# Shaping a nanobody against a bacterial avidin

An arginine stands out at this site on the avidin/streptavidin protein of Shewanella denitrificans. It sits in a loop, among mostly uncharged neighbours, beside a patch of strands and the chain's C-terminal tail. All structures here are modelled, so read every effect on binding as a prediction rather than a measurement.

Target sequence: MAMAQELTAMSAWVNQDGSTLYINSINAQGELTGSYINRAAGFACQNSPYPVNGWVFGTAISFSTKWLNSVESCNSITSWSGFYINTGGQGKISTLWQLVVNGSSSPSQILKGQDVFSQTSA

Starting nanobody sequence: DVQLVESGGGLVQPGGSLRLSCAYSGSTSGIIIMDWYRQAPGKERELVAGITYGLPGTADSTNYADSVKGRFTISRDSAKNTVYLQMNSLKPEDTAVYYCNAFVRTEYGVEQYWGQGTQVTVSS

The two are predicted to dock like this:
Amino acid sequence: MAMAQELTAMSAWVNQDGSTLYINSINAQGELTGSYINRAAGFACQNSPYPVNGWVFGTAISFSTKWLNSVESCNSITSWSGFYINTGGQGKISTLWQLVVNGSSSPSQILKGQDVFSQTSA
Amino acid sequence: DVQLVESGGGLVQPGGSLRLSCAYSGSTSGIIIMDWYRQAPGKERELVAGITYGLPGTADSTNYADSVKGRFTISRDSAKNTVYLQMNSLKPEDTAVYYCNAFVRTEYGVEQYWGQGTQVTVSS
């Protein structure tokens, strides 16, 4: 079921900072692949696509990127966990995220925040 | 593949206006984001404005650098395969080469394509 009736392959989602999650595929087991284009102020690794992997289970979603591509490395990983809702035909993914820099040794060093993505597409 | 060609740059006085165009061609149905960047002499290239294409029947989403908010407007005309940057109230610090950039979806992810750039010079 493609299915989660709201989360579909080949869809784009933009958050409050202008960053984009592109969902490329969701397979029958709920495995998600995609790309992330970061535009958040205060973090490097902007304006180029980073690979995303994650899971969809009904309206629940999680995904992560390692901040390494052919353009830049930010020596860190971000994971988002959240949920999908549809209001008036406009899909949203509300998430909490954590960012861990390589070499962290205490949970207090884990950065965290919230991102809300709104569905867009070509 | 997508090809991008910028136009509309030139010399303008402070307080003036210019409209840049980015014509795109090729495999354009996969475009999800079109951006304008600029690079001033001796500086890093920076994002100026972006437009993320909406689903059919929905509005596009736009994003602007703080330094241009309220002065610049990004828009598109999909019938003409063109993205525009309307630049008003231009200042000398807006002097730069302006580049168009496209993010294009593929079956393996997102690829990024660049134009050659167009010069904008704001001088008194």

Numbering is sequential along each chain, without an antibody scheme. At the start, the binder's CDR1 places Asp35 in a salt bridge with that arginine, Arg39, while its Ile32 and Ile33 rest on the target's Tyr22 and Thr20. CDR2 meets the tail, and CDR3 spreads from the target's Met10 to its Pro49. Each mutant is built on the running best and compared with it.

## CDR2 at the target's tail

Following Thr52Leu/Gly54Ser, the binder is predicted to bind less tightly. In CDR2, Thr52 lies against the target's Thr120, which Gly54 only grazes. The mutant has no reliable modelled placement. Both replacements add bulk and may crowd the tail, but their effects cannot be separated. The starting design stays.

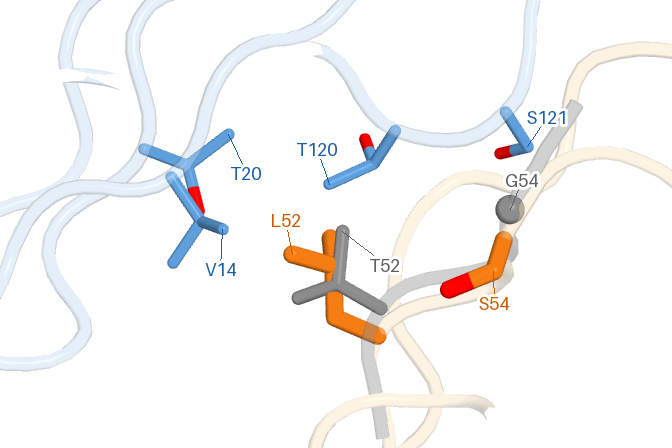
Thr52Leu/Gly54Ser near the target's Val14, Thr20, Thr120 and Ser121, with old side chains gray, new ones orange and target residues blue. Throughout, dashed lines are the polar contacts of just the one model drawn; the description keeps to bonds found in a majority of the models.

## CDR3 and the salt bridge

The predicted effect of Phe103Leu/Thr106Val on binding is about neutral. In CDR3, Phe103 covers the target's Ile37, Asn47, Ser48 and Pro49, and the smaller leucine keeps the hydrophobic Ile37 and Pro49. Valine, like threonine, merely brushes the target's Asn24. The binder's Leu47 and Leu55 pick up the target's Asn47 and Ala122, respectively. An aromatic ring seems dispensable at 103, but the pair is not kept.

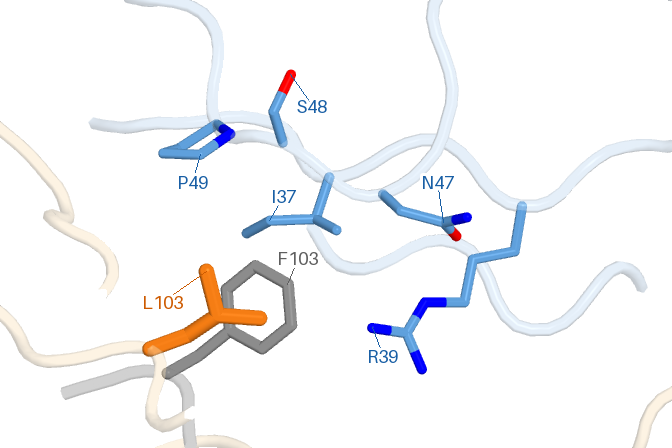
Phe103Leu beside the target's Ile37, Arg39, Asn47, Ser48 and Pro49.

For Thr106His/Val110Tyr, the computed verdict is a greatly impaired binder. Thr106 hardly reaches the target, whereas Val110 rests on its Ser35 and Pro49 and forms a backbone hydrogen bond to Ser35. With rings at both CDR3 positions, no convincing complex emerges. Tyrosine may be too large for valine's space, though the histidine could also be responsible.

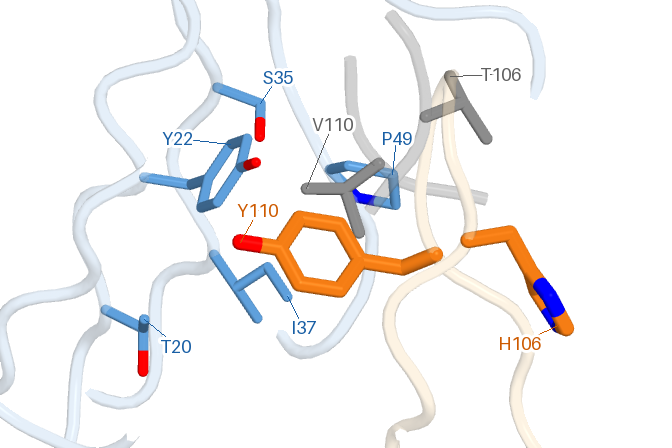
Val110Tyr and Thr106His with the target's Thr20, Tyr22, Ser35, Ile37 and Pro49.

Asp35Glu sharply weakens predicted binding. The binder's Asp35 pairs with the target's Arg39, and although glutamate keeps the charge, the mutant cannot be placed with confidence. A salt bridge depends on distance and angle, so one extra methylene plausibly carries the carboxylate out of position.

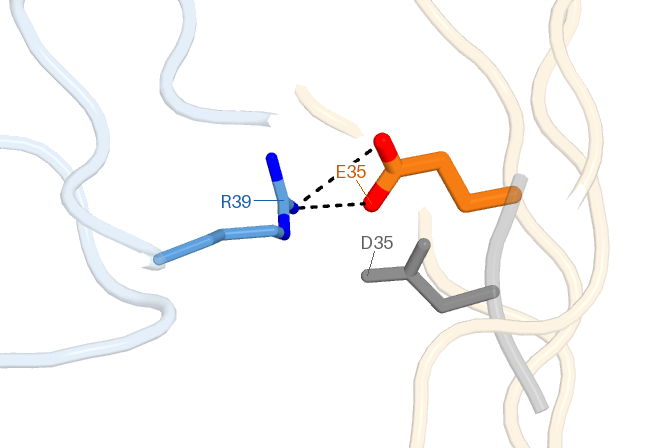
Asp35Glu and the target's Arg39.

As for Phe103Met/Arg105Met, the binder is expected to bind more tightly, and this becomes the running best. Met103 retains only the target's Ile37 from the phenylalanine's footprint. Arg105 lies on the target's Met10 and Tyr22, while Met105 lies on Tyr22 and Ala122. Flexible, uncharged methionines may fit these surfaces well, though neither earns the credit alone.

The surroundings shift too. The binder's Thr106 gains a backbone hydrogen bond to Tyr22, and its Ile32 moves from Tyr22 to Ala12. Its Ile33 leaves Thr20, and its Gln112 loses a hydrogen bond to the backbone of the target's Asn47.

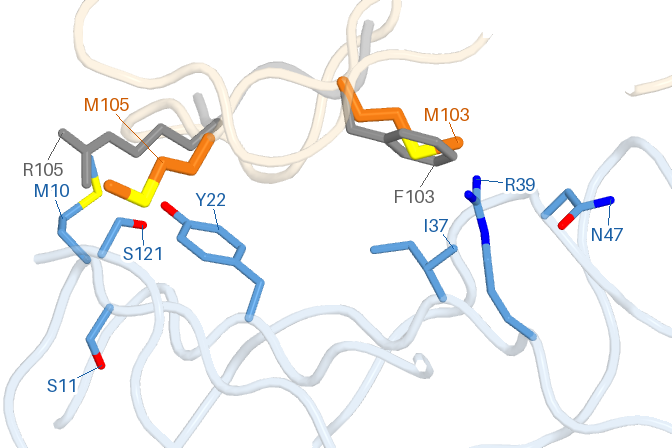
Phe103Met/Arg105Met among the target's Met10, Tyr22, Ile37, Arg39 and Asn47.

## CDR2 between strand and tail

With Leu55Gln/Glu107Ile, the binder is predicted to hold the target less tightly. Leu55 in CDR2 now lies along the target's Gln119, Thr120 and Ser121, with a backbone-to-backbone hydrogen bond to Thr120. Glutamine gives up that bond and the Ser121 contact, and bonds to the Gln119 backbone instead. In CDR3, Ile107 settles on the target's Met10, which glutamate only skims, and the binder's Gly54 and Pro56 gain contacts with Ser121. With gains and losses mixed, the contacts do not clearly explain the decline.

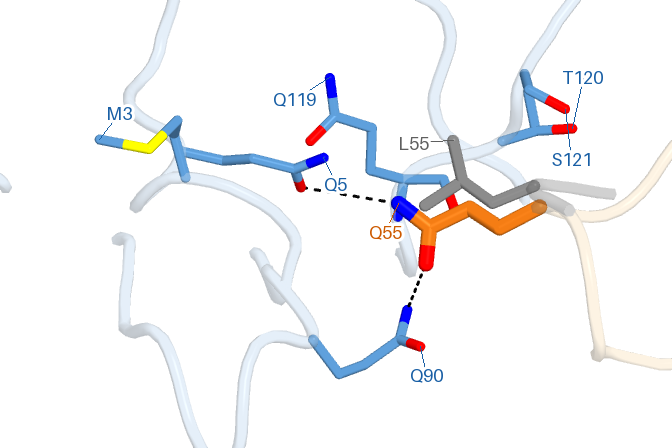
Leu55Gln beside the target's Gln90, Gln119, Thr120 and Ser121.

The modelled effect of Thr52Glu/Thr58Arg is strongly negative. Here the binder's Thr52 sits on the target's Val14, while Thr58 has no lasting contact. The mutant finds no dependable binding position. A charge against valine could be costly, and since leucine at 52 also appears in a weaker mutant, size may matter too. Neither replacement at 52 is tested alone.

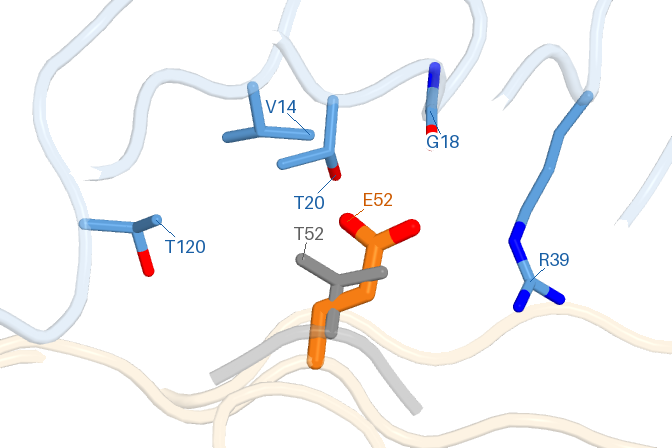
Thr52Glu with the target's Val14, Gly18, Thr20, Arg39 and Thr120.

## CDR1 and the neighbouring CDR3 residues

For Ile32Phe/Ile33Phe, the prediction is a much poorer binder. These CDR1 isoleucines contact the target's Ala12 and Ile37, respectively, and with both enlarged the modelled complex becomes uncertain. Phenylalanine preserves their hydrophobic character, which points to shape or size, although this pair cannot tell us at which position.

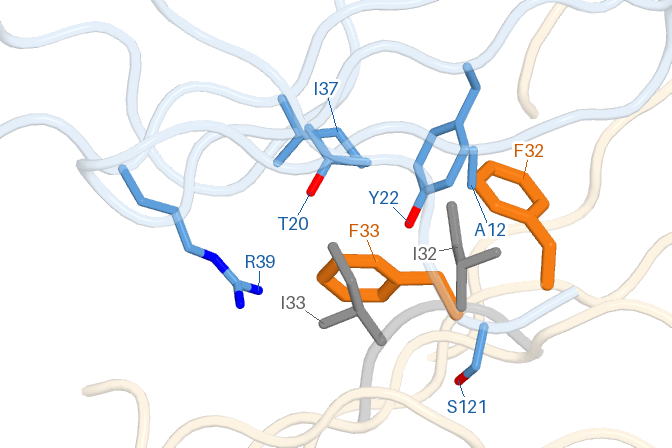
Ile32Phe/Ile33Phe near the target's Ala12, Thr20, Tyr22 and Ile37.

Asn at the salt bridge comes with a change in CDR3: Asp35Asn/Thr106Glu greatly weakens computed binding. The binder's Asp35 pairs with Arg39 and its Thr106 backbone bonds to Tyr22, but the mutant yields no trustworthy arrangement. Asparagine has aspartate's size without its charge, so a lost salt bridge is a reasonable explanation. Glu106 may contribute as well.

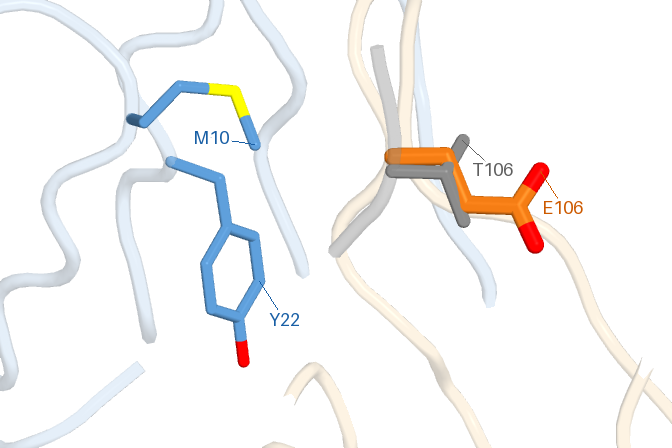
Thr106Glu beside the target's Met10 and Tyr22.

Turning to Asp35Tyr/Thr106Tyr, the binder is expected to bind far more loosely. The same contacts with the target's Arg39 and Tyr22 are at stake, and again no placement is convincing. Tyrosine is bulky and cannot supply a salt bridge. Taken together, the variants at 35 suggest a need for both negative charge and short reach, though only glutamate is tested alone.

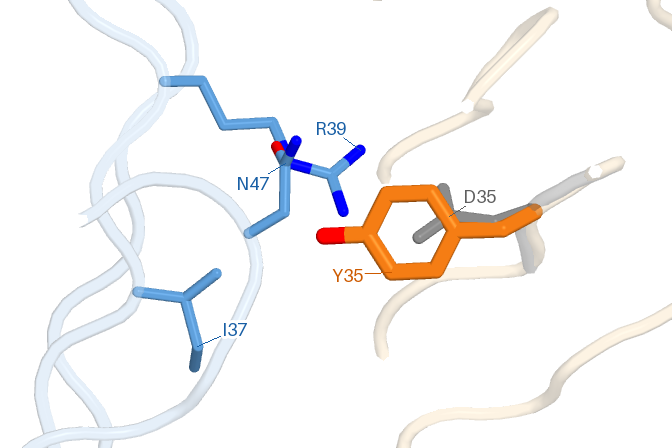
Asp35Tyr, laid onto the earlier design's pose, with the target's Ile37, Arg39 and Asn47.

Following Ile33Gln/Met103Tyr, the binder is predicted to bind much less tightly. Both original side chains press on the target's Ile37, one from CDR1 and one from CDR3, and the mutant has no well-defined docking position. An amide and a phenolic hydroxyl may be poor partners for this nonpolar spot. Phenylalanine fits at 103 in the starting design, so a ring alone is a doubtful explanation.

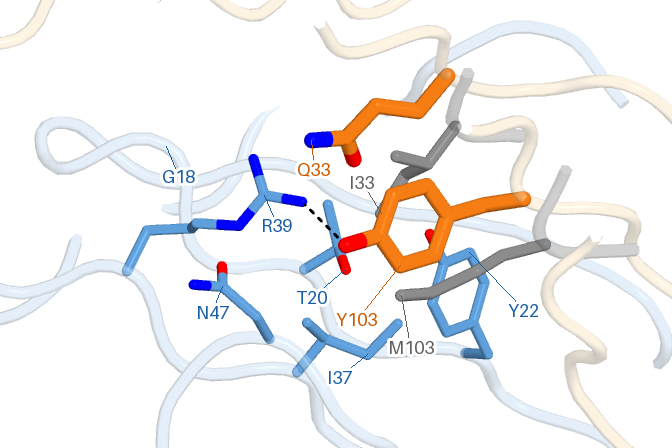
Met103Tyr and Ile33Gln among the target's Thr20, Tyr22, Ile37, Arg39 and Asn47.

The predicted effect of Ile33Thr is strongly negative. Threonine keeps isoleucine's branching but is shorter and polar, and the model no longer seats the binder reliably. This single replacement suggests that the binder's residue 33 needs enough hydrocarbon to cover the target's Ile37.

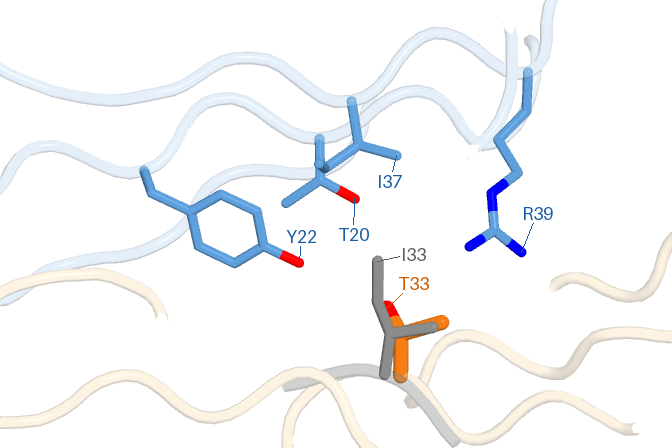
Ile33Thr near the target's Thr20, Tyr22, Ile37 and Arg39.

For Met105Leu, the computed verdict is a severely impaired binder. Met105 in CDR3 touches the target's Tyr22 and Ala122, while leucine gives no credible complex despite being similarly hydrophobic. Methionine and the original arginine both extend on flexible, unbranched stems, so leucine's shorter, forked shape may be the problem.

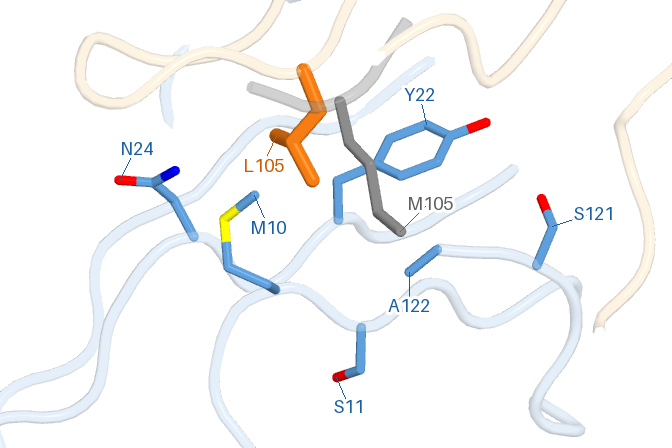
Met105Leu with the target's Met10, Tyr22, Asn24, Ser121 and Ala122.

## Along the tail and across the strands

Leu55Arg has little effect on predicted binding and is not carried forward. Arginine keeps this CDR2 position against the target's Gln119, Thr120 and Ser121. It lacks leucine's backbone bond to Thr120 but forms a hydrogen bond to Gln90. The exchange may roughly balance, suggesting that this position has room for a charged tip.

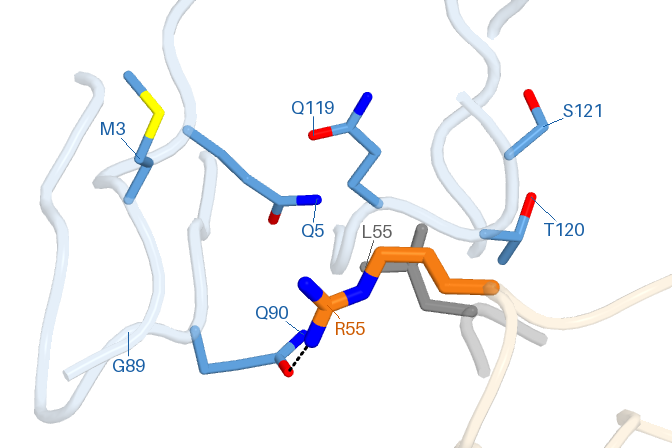
Leu55Arg beside the target's Gln90, Gln119, Thr120 and Ser121.

With Ile32Phe alone, the binder is expected to bind more tightly, giving a new running best. The ring keeps isoleucine's contact with the target's Ala12 and extends to Thr20, plausibly covering the strand surface more fully. The binder's Asn63 gains Arg39, its Gln112 gains Pro49, and its Thr52 shifts from Val14 to Thr120. In hindsight, the trouble with Ile32Phe/Ile33Phe probably comes from position 33, or from having both rings together.

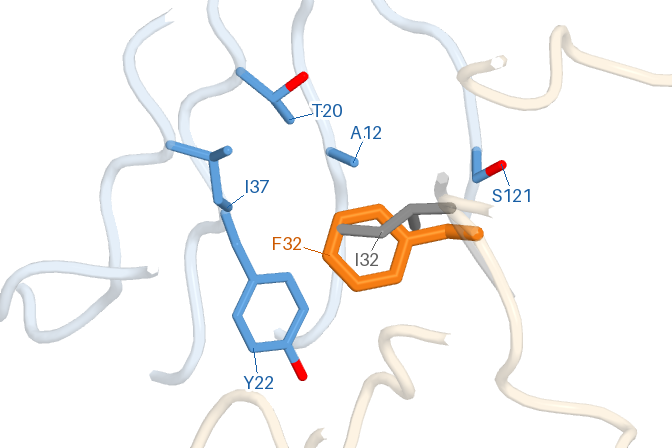
Ile32Phe with the target's Ala12, Thr20, Tyr22, Ile37 and Ser121.

Following Pro56Tyr/Gly109Ala, the binder is predicted to bind far less tightly. Neither proline nor tyrosine at 56 in CDR2 holds a steady contact. In CDR3, Gly109 has a backbone hydrogen bond to the target's Asn24, whereas alanine only brushes Tyr22 and Asn24. The binder's Tyr108 takes over a backbone bond to Asn24, while its Phe32 gains Ile37 and its Thr52 gains Val14. These contacts do not account for so large a drop. Glycine and proline both influence backbone shape, so either loop may be strained.

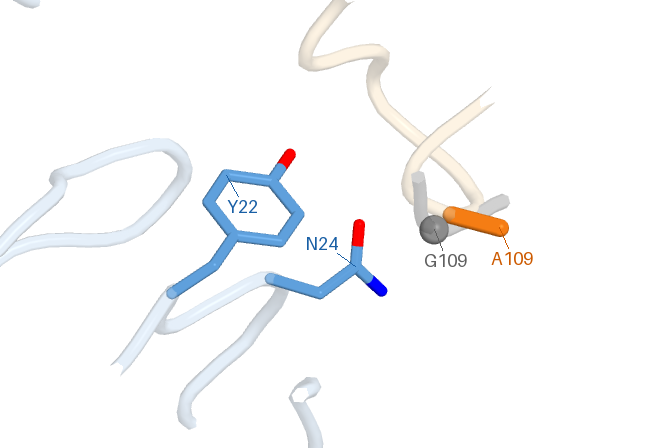
Gly109Ala beside the target's Tyr22 and Asn24.

The modelled effect of Tyr53Leu is roughly neutral, and the tyrosine stays. Tyr53 in CDR2 makes backbone hydrogen bonds to the target's Thr120 and Ser121, while leucine scarcely reaches Thr120. Meanwhile the binder's Phe32 gains Ile37. Either that gain compensates or those bonds contribute little.

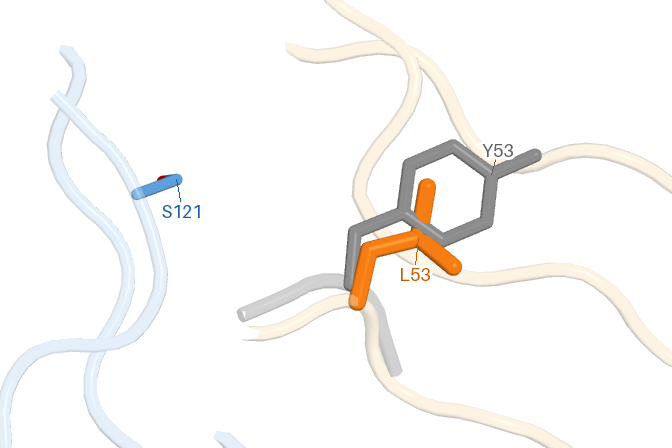
Tyr53Leu and the target's Ser121.

For Leu55Pro/Thr58Glu, the computed verdict is an improved binder, and both replacements are kept. Proline trades leucine's contacts along the target's Gln119 to Ser121, including the Thr120 backbone bond, for Val14 and Ser118 on the strands. Glu58 just reaches the target's Gln90, where threonine has no stable partner. The binder's Gly54 gains a backbone-to-backbone bond with Ser121, its Thr52 returns from Thr120 to Val14, and its Phe32 gains Ile37. Proline may stiffen CDR2 in a useful shape, but its share cannot be separated from that of Glu58.

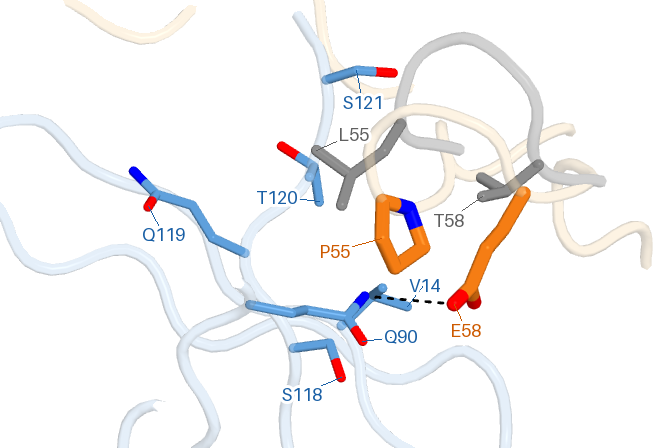
Leu55Pro/Thr58Glu with the target's Val14, Gln90, Ser118 and Ser121, the earlier binder being laid onto the mutant's pose.

## The whole interface

The best design overall carries Ile32Phe/Leu55Pro/Thr58Glu/Phe103Met/Arg105Met. It is predicted to bind far better than the starting nanobody, with a confidently modelled interface.

Final sequence: DVQLVESGGGLVQPGGSLRLSCAYSGSTSGIFIMDWYRQAPGKERELVAGITYGPPGEADSTNYADSVKGRFTISRDSAKNTVYLQMNSLKPEDTAVYYCNAMVMTEYGVEQYWGQGTQVTVSS

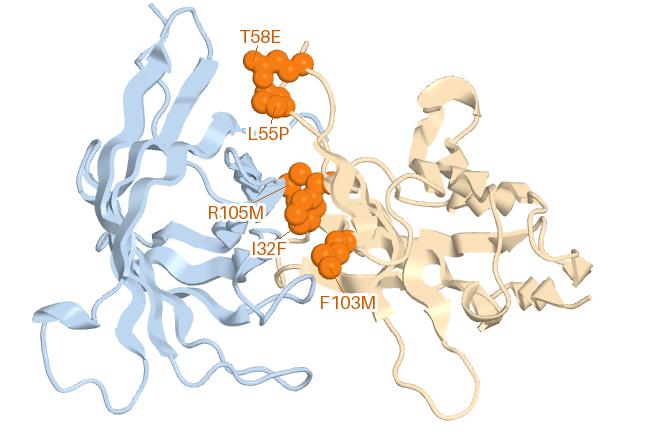
The final complex, with the target pale blue, the binder pale orange and side chains that differ from the start shown as orange spheres.

The predictions favor a short acid, the binder's Asp35, opposite the target's Arg39. Beside it they favor hydrophobic cover for the target's Ile37: isoleucine at binder position 33, a nonpolar residue such as methionine at 103, and phenylalanine at 32, which also spans Ala12 and Thr20. Against the target's Tyr22 and Ala122, they favor a long, flexible side chain at 105, with methionine in the best design.

Around this core, the favored binder keeps compact Thr52 and Pro55 on the target's Val14, and Val110 on its Tyr22 and Pro49. Its Gly54, Thr106 and Gly109 make backbone bonds to Ser121, Tyr22 and Asn24, respectively. Binder positions 53 and 55 tolerate some variation.

The clearest changes to avoid, according to the models, are lengthening the acid at 35, putting a small polar residue at 33 and placing leucine at 105. Removing the charge at 35, enlarging 33, 52, 54 or 110, and replacing Pro56 or Gly109 also look unfavorable, though that evidence comes only from paired replacements.